# Side-chain swaps in a nanobody against an alphaproteobacterial monooxygenase

Target monooxygenase (possibly one domain of it): MSGFYVLAVPEFASLIDAAIKSGASKVHPRRGYYQLVEFDSEIEIWRRDTHMNEAVWYGCLTGGLDGKIAHFDADRLKLVATNEPILGAASA

Starting nanobody: QVQLQESGGGLVQPGGSLRLSCAASGYTFGVLAMNWVRQAPGEGREWVSGINVAIDMPYYADSVKGRFTIARDNVKNTLYLLMDSLKSDDTAVYYCARWDFIPERLTLAWYWGQGTQVTVSS

Here is the predicted structure of the unmutated complex.
Amino acid sequence: MSGFYVLAVPEFASLIDAAIKSGASKVHPRRGYYQLVEFDSEIEIWRRDTHMNEAVWYGCLTGGLDGKIAHFDADRLKLVATNEPILGAASA
Amino acid sequence: QVQLQESGGGLVQPGGSLRLSCAASGYTFGVLAMNWVRQAPGEGREWVSGINVAIDMPYYADSVKGRFTIARDNVKNTLYLLMDSLKSDDTAVYYCARWDFIPERLTLAWYWGQGTQVTVSS
């Protein structure tokens, strides 16, 4: 199981909706200030599905992640499970 | 209470360079991102660049990629914008802005500086 934590603020609600559209395996109820969104081996979320502007979009990974960022730019966020091999260095 | 103060603006010729600074003071809790936003005369605000604090990763609007560099100094609590290859279209008031999480209301708040004028003119 891999996942990432979304800060439970109105500005990030559309990120959870986009994650569901992109194949999230489970969205947990809020615990504390965060909601955990689970994914299996990988998930790829497109900013266009969130309706977020770039400033909001780039601020979205504040709660941490059980997995790795494979890609994160103005258009998309790709996360992969920590147990999957990644050939070459992941960008940061 | 967070207070932000920009400096480093001025008049510069096309092709020139400037370095903007934003000093932050006061108690900071729940900082998510630090940003530069600009507003040209008679226009709305345009996001220029930002840093996600959690992953320390800089991002740029397409209009400034390759010409501007954002950086921060955590020891001095200062955000920088290095502007190279300036064009007349870059003329604007540049604001430092921060996103903070407000736990009591489960929401975000923006904190803004007063702005610094950048004028690119021959």

The site has two neighbouring patches. The binder's CDR3 covers target Leu7, Val9, Glu11, Phe12 and Tyr33, while CDR2 meets target Tyr58, Thr62, Ile69 and Phe72. Binder Leu32 in CDR1 bridges them, and framework Trp47 rests on target Glu54, Ala55 and Tyr58.

All structures and binding effects here are predicted, not measured. Numbering is sequential along each chain, with no antibody scheme. Swaps are made in the parent sequence, meaning the best binder so far, and residues are the binder's unless marked as the target's.

## Design 1: M57L, F101L, L108I

This trio is expected to weaken the complex. In the parent, Phe101 lies against target Leu7, Val9 and Tyr33, Leu108 meets target Val9 and Glu11, and Met57 grazes target Phe72. The variant cannot be placed reliably, so its contacts are unknown. Keeping all three positions hydrophobic is apparently not enough.

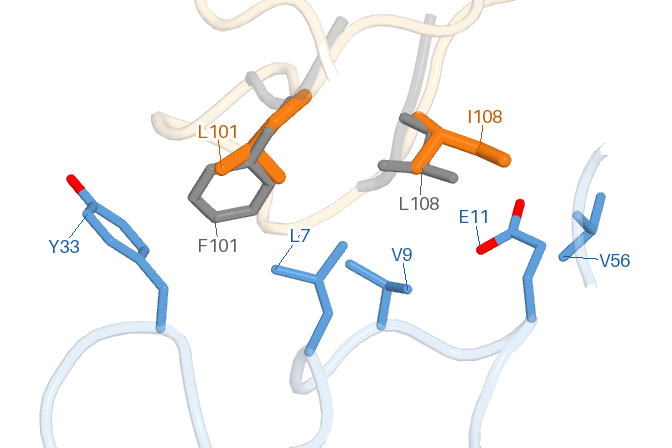
L108I and F101L near target Leu7, Val9, Glu11 and Tyr33, with old side chains gray, new ones orange and target residues blue. In every panel, a dashed line is a polar contact in that particular model; a bond that most other predictions lack is treated as absent in the text.

## Design 2: Y59F, W110V

In this binder, the pair makes little difference to predicted binding. Phe59 keeps target Tyr58 and adds target Phe72, suggesting the hydroxyl is dispensable. However, Ile55 loses target Ile69 and Phe72, and Val110 gives up tryptophan's faint contact with target Ala55. Gains and losses may cancel, and the parent stays.

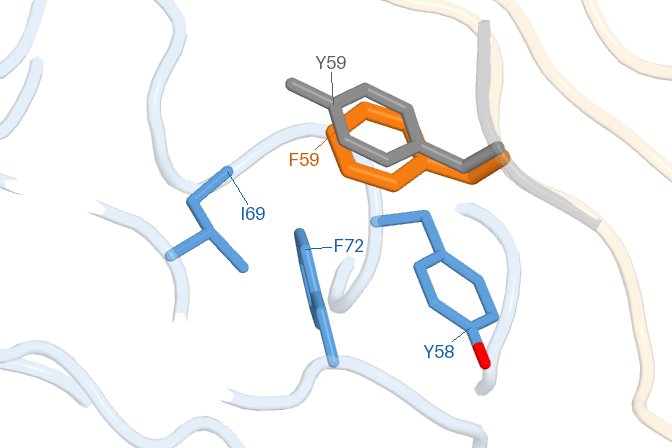
Y59F beside target Tyr58, Ile69 and Phe72, with the old binder laid onto the new pose.

## Design 3: N52I, Y59R, L106Q

Against the parent sequence, these swaps likely lose on predicted binding. Asn52 hydrogen-bonds to the backbone of target Tyr58, which an isoleucine side chain cannot do. Tyr59 and Leu106, which rest on target Tyr58 and Tyr33 respectively, both become more polar. No dependable pose emerges to show which change matters.

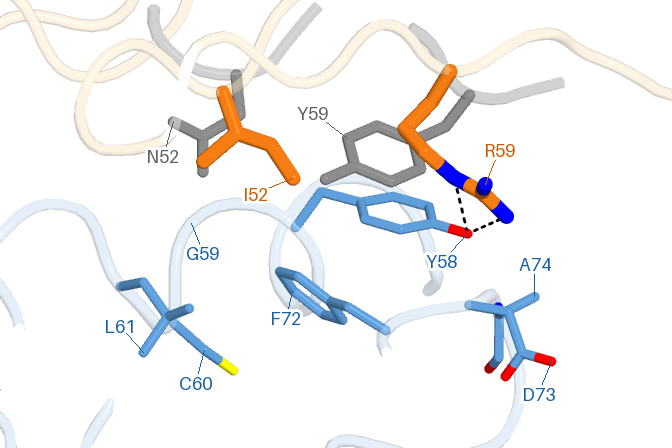
Y59R and N52I around target Tyr58, Gly59 and Phe72.

## Design 4: L32I, P103I

With both swaps present, the binder's modelled hold stays about the same. Ile32 keeps target Thr62 but loses target Leu7, and Ile103 takes over proline's contact with target Tyr33. Both positions seem to tolerate some nonpolar reshaping, but neither swap is kept.

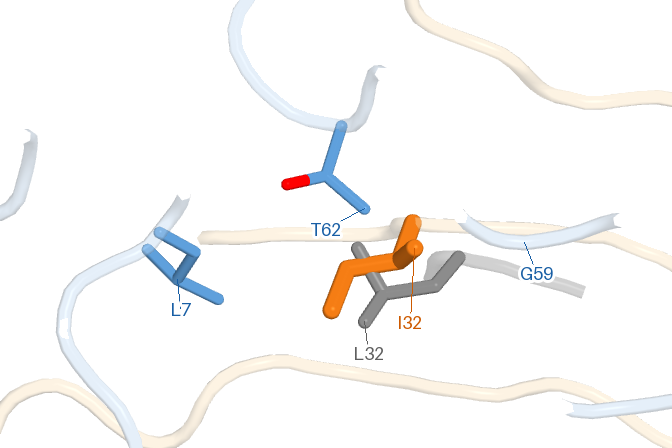
L32I next to target Leu7, Gly59 and Thr62.

## Design 5: A33L, M57F, W110Y

With these three introduced, predicted affinity rises. Leu33 reaches target Gly59, where alanine had no lasting contact. Phe57 settles against target Phe72, which methionine only brushed, and Tyr110 trades a marginal touch on target Ala55 for a hydrogen bond to target Glu11.

The binder shifts, and Ile55 loses target Ile69 and Phe72. Fuller packing and the new bond plausibly outweigh that, though no single swap can be credited. All three enter the parent sequence.

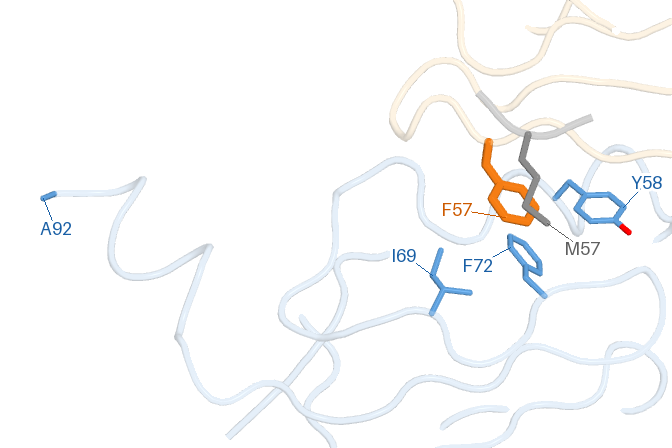
M57F beside target Tyr58, Ile69 and Phe72.

## Design 6: Y59K, F101Y

This pair is expected to weaken the complex greatly. Lysine replaces the ring lying on target Tyr58 with a flexible, charged chain, and Tyr101 adds a hydroxyl to the ring that meets target Leu7, Val9 and Tyr33. Burying polar groups may be the cost, but there is no trustworthy pose to check.

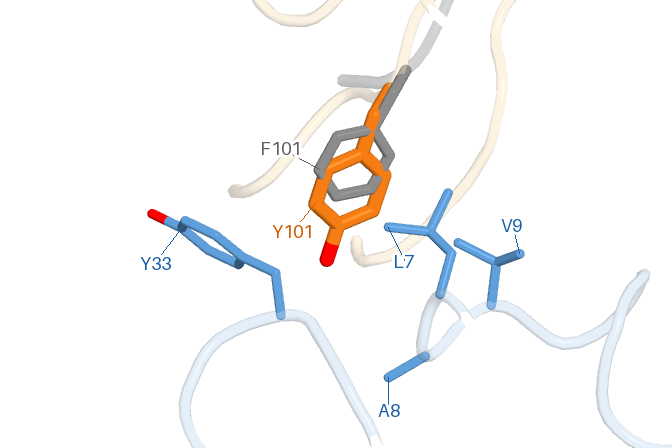
F101Y among target Leu7, Ala8, Val9 and Tyr33.

## Design 7: L33I, L108Y

In this binder, the two swaps sharply reduce predicted binding. The parent's Leu33 sits against target Gly59, and Leu108 against target Val9 and Glu11. Isoleucine branches closer to the backbone and tyrosine is bulkier, so either might fit poorly. The variant's placement is uncertain.

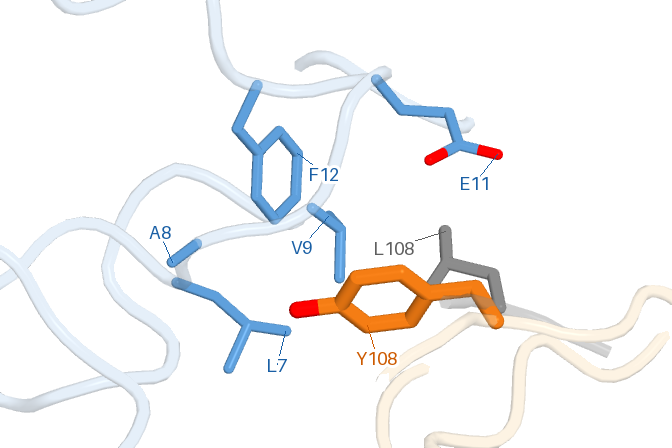
L108Y near target Val9, Glu11 and Phe12, with the variant laid onto the earlier pose.

## Design 8: A54V, T107R

Against the parent sequence, this pair likely wins on predicted binding. Val54 keeps alanine's contact with target Thr62 while offering more nonpolar surface. Thr107 only skimmed target Val9, whereas the longer Arg107 leans on target Pro10, with no salt bridge seen. The pose also moves, so the gain may not be purely local. Both swaps carry forward.

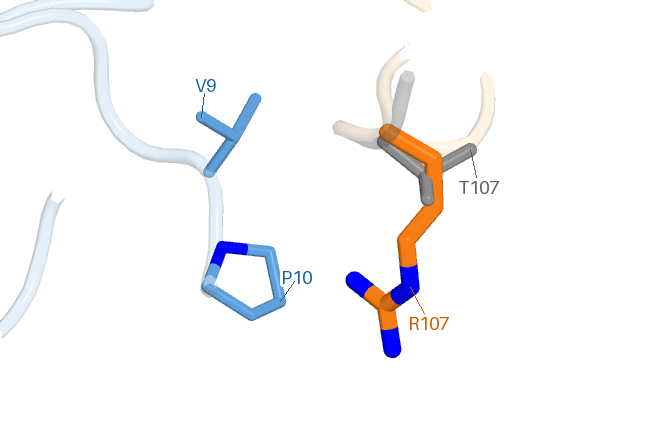
T107R beside target Val9 and Pro10.

## Design 9: W99A, P103N

Once both swaps are present, the binder's hold is predicted to loosen considerably. Trp99, now against target Ala55, loses its entire ring system, and Pro103, on target Tyr33, becomes polar and more flexible. A cavity or a floppier CDR3 could explain this, although no reliable structure results.

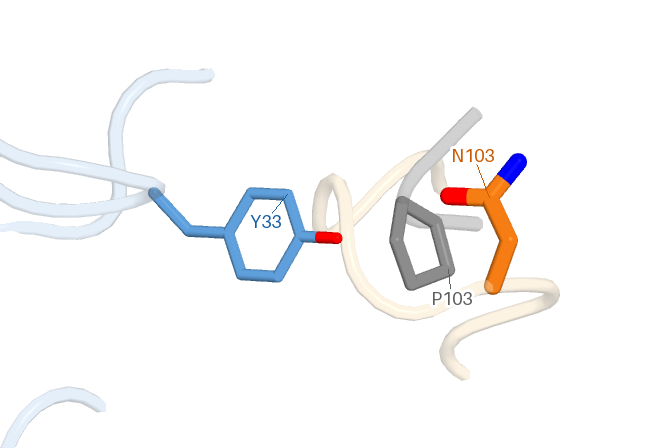
P103N by target Tyr33, with the variant laid onto the earlier pose.

## Design 10: F57Y, P103W, L108Y

With these introduced, computed affinity falls steeply. Each enlarges a residue already in contact: Phe57 with target Tyr58 and Phe72, Pro103 with target Tyr33, and Leu108 with target Val9 and Glu11. Crowding is a reasonable guess, but the new contacts cannot be determined.

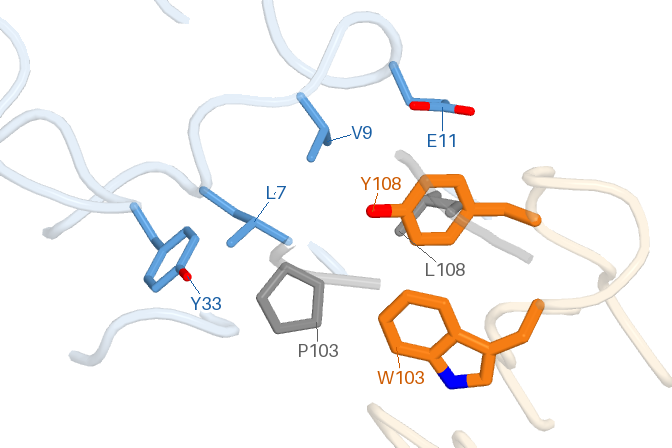
L108Y and P103W near target Leu7, Val9, Glu11 and Tyr33.

## Design 11: L32G, F101Y

Together, these are expected to weaken the complex. Tyr101 keeps target Leu7, Val9 and Tyr33 and adds a hydrogen bond to target Arg30. Gly32, however, loses target Leu7 and hardly reaches target Thr62.

Elsewhere, Phe57 leaves target Tyr58 and Phe72, and Leu106 leaves target Tyr33, while Trp47 gains target Ala55 and Tyr59 gains target Phe72. The new bond and contacts apparently do not repay the lost packing.

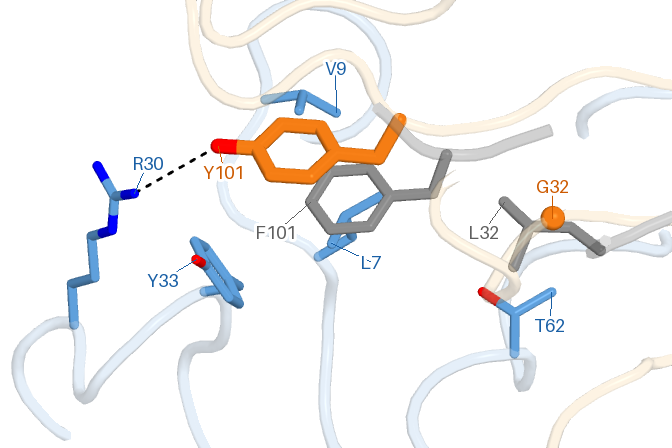
F101Y and L32G with target Leu7, Val9, Arg30, Tyr33 and Thr62.

## Design 12: F101H, Y110L

In this binder, the pair greatly reduces modelled binding. Histidine offers a smaller, more polar ring to target Leu7, Val9 and Tyr33, and leucine cannot reproduce the Tyr110 hydrogen bond to target Glu11. Either could hurt, and the variant finds no convincing pose.

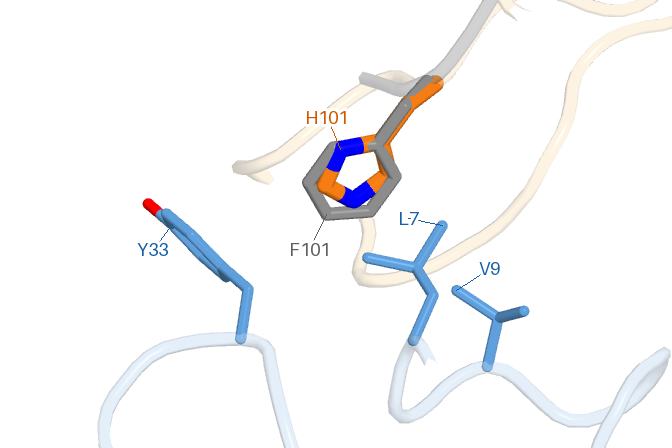
F101H facing target Leu7, Val9 and Tyr33.

## Design 13: R105L, L108G

Against the parent sequence, these swaps likely win on predicted binding by a wide margin. Local contacts do not explain it: position 105 has no persistent target contact before or after, and Gly108 only grazes target Val9 and Glu11, which leucine covered.

Elsewhere, Leu33 gains target Val56, Trp47 gains target Ala55 and Trp99 gains target Glu11, while Arg107 leaves target Pro10. Perhaps glycine lets CDR3 settle differently, though removing the charge at 105 could also contribute. Both swaps join the parent sequence.

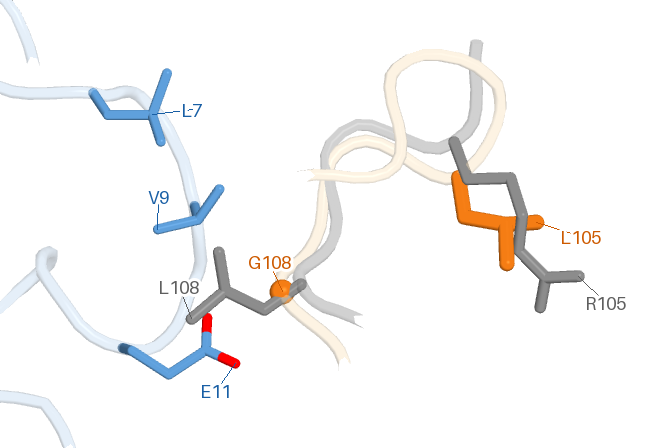
L108G and R105L with target Leu7, Val9 and Glu11.

## Design 14: L106G, Y110W

With both present, the binder's hold is expected to loosen. Leu106 rested on target Ala8 and Tyr33, whereas glycine merely skims target Ala8, Val9 and Pro10. Trp110 still touches target Ala55 but lacks the hydrogen bond that Tyr110 now makes to that residue's backbone. Leu33 also loses target Val56 and Tyr58, and Trp47 loses target Glu54, suggesting the disturbance spreads.

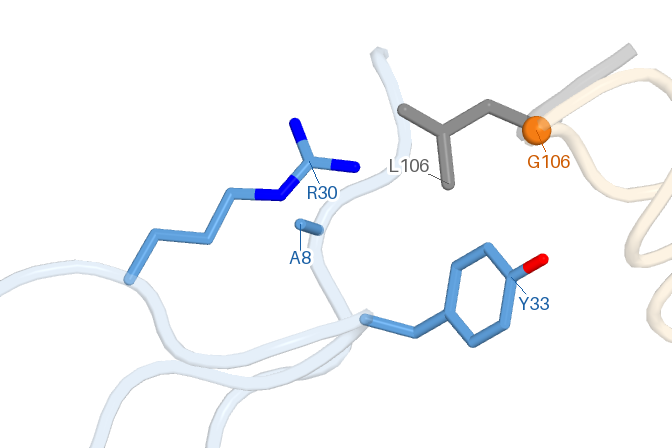
L106G near target Ala8, Arg30 and Tyr33.

## Design 15: N52T, V54Y, F57L

With this trio introduced, predicted affinity drops sharply. Threonine may be too short for the Asn52 bond to the backbone of target Tyr58, and tyrosine may crowd target Thr62. Leucine removes the ring spanning target Tyr58, Ile69 and Phe72. Without a credible pose, the cause stays open.

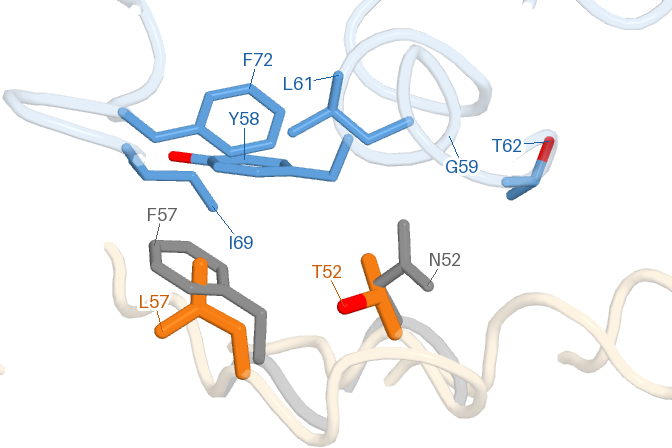
F57L and N52T near target Tyr58, Ile69 and Phe72, with the variant laid onto the earlier pose.

## Design 16: L33Y, F101I, G108R

These swaps are expected to weaken the complex severely. Tyr33 adds bulk where leucine fits target Val56, Tyr58 and Gly59. Ile101 takes the aromatic ring away from target Leu7, Val9 and Tyr33, and Arg108 puts a long chain back near target Val9 and Glu11. Poor shape matching is plausible, but the binding geometry is unresolved.

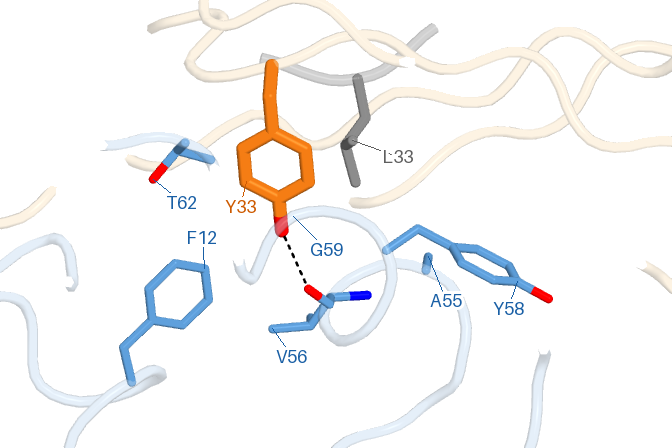
L33Y among target Phe12, Val56, Tyr58 and Gly59.

## Design 17: I55H, F57I

In this binder, the pair strongly reduces predicted binding. His55 exchanges packing against target Leu61 for a hydrogen bond to its backbone, while Ile57 keeps none of phenylalanine's contacts with target Tyr58, Ile69 and Phe72. Trp47 gains target Tyr58, and Trp99 trades target Val56 for target Leu7 and Val9. Losing the ring at 57 seems the likeliest cause, though it is not isolated.

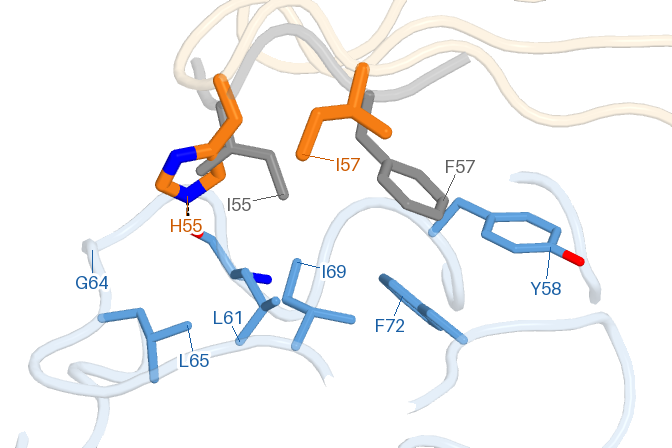
I55H and F57I with target Tyr58, Leu61, Ile69 and Phe72.

## What this target wants from a binder

Design 13 is the best overall, carrying A33L, A54V, M57F, R105L, T107R, L108G and W110Y. It is predicted to bind far better than the start, with moderate confidence in the modelled interface.

Final nanobody: QVQLQESGGGLVQPGGSLRLSCAASGYTFGVLLMNWVRQAPGEGREWVSGINVVIDFPYYADSVKGRFTIARDNVKNTLYLLMDSLKSDDTAVYYCARWDFIPELLRGAYYWGQGTQVTVSS

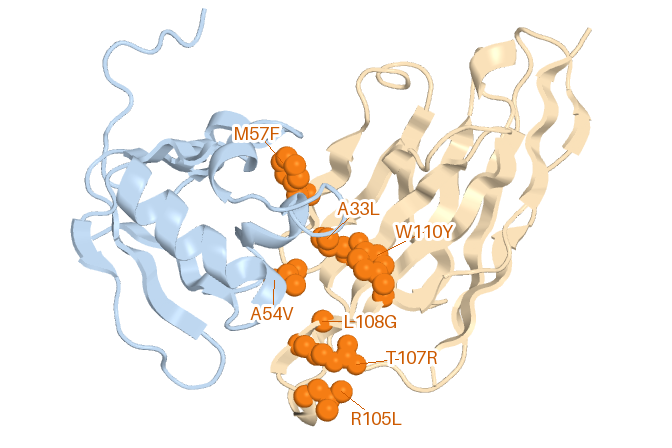
The final complex, with the target pale blue, the binder pale orange and side chains that differ from the start as orange spheres.

The predictions favor an aromatic ring on each patch: Phe101 on target Leu7, Val9 and Tyr33, and Phe57 on target Tyr58, Ile69 and Phe72. Every design replacing either ring fares worse, although always alongside other swaps. Trp47, Tyr59 and Trp99 supply further aromatic surface.

Around these, they favor modest nonpolar side chains: Leu32 and Val54 on target Thr62, Leu33 on target Val56, Tyr58 and Gly59, Ile55 on target Leu61, and Pro103 and Leu106 on target Tyr33. Asn52 and Tyr110 provide hydrogen bonds to the target backbone at Tyr58 and Ala55, respectively. Glycine at 108 is favored together with leucine at 105.

The predictions argue against large side chains at 108, positive charge at 59, and stripping 32, 99 or 106 down to glycine or alanine, with the caveat that these also come from combined swaps. They likewise disfavor gaining a hydrogen bond at the expense of established packing.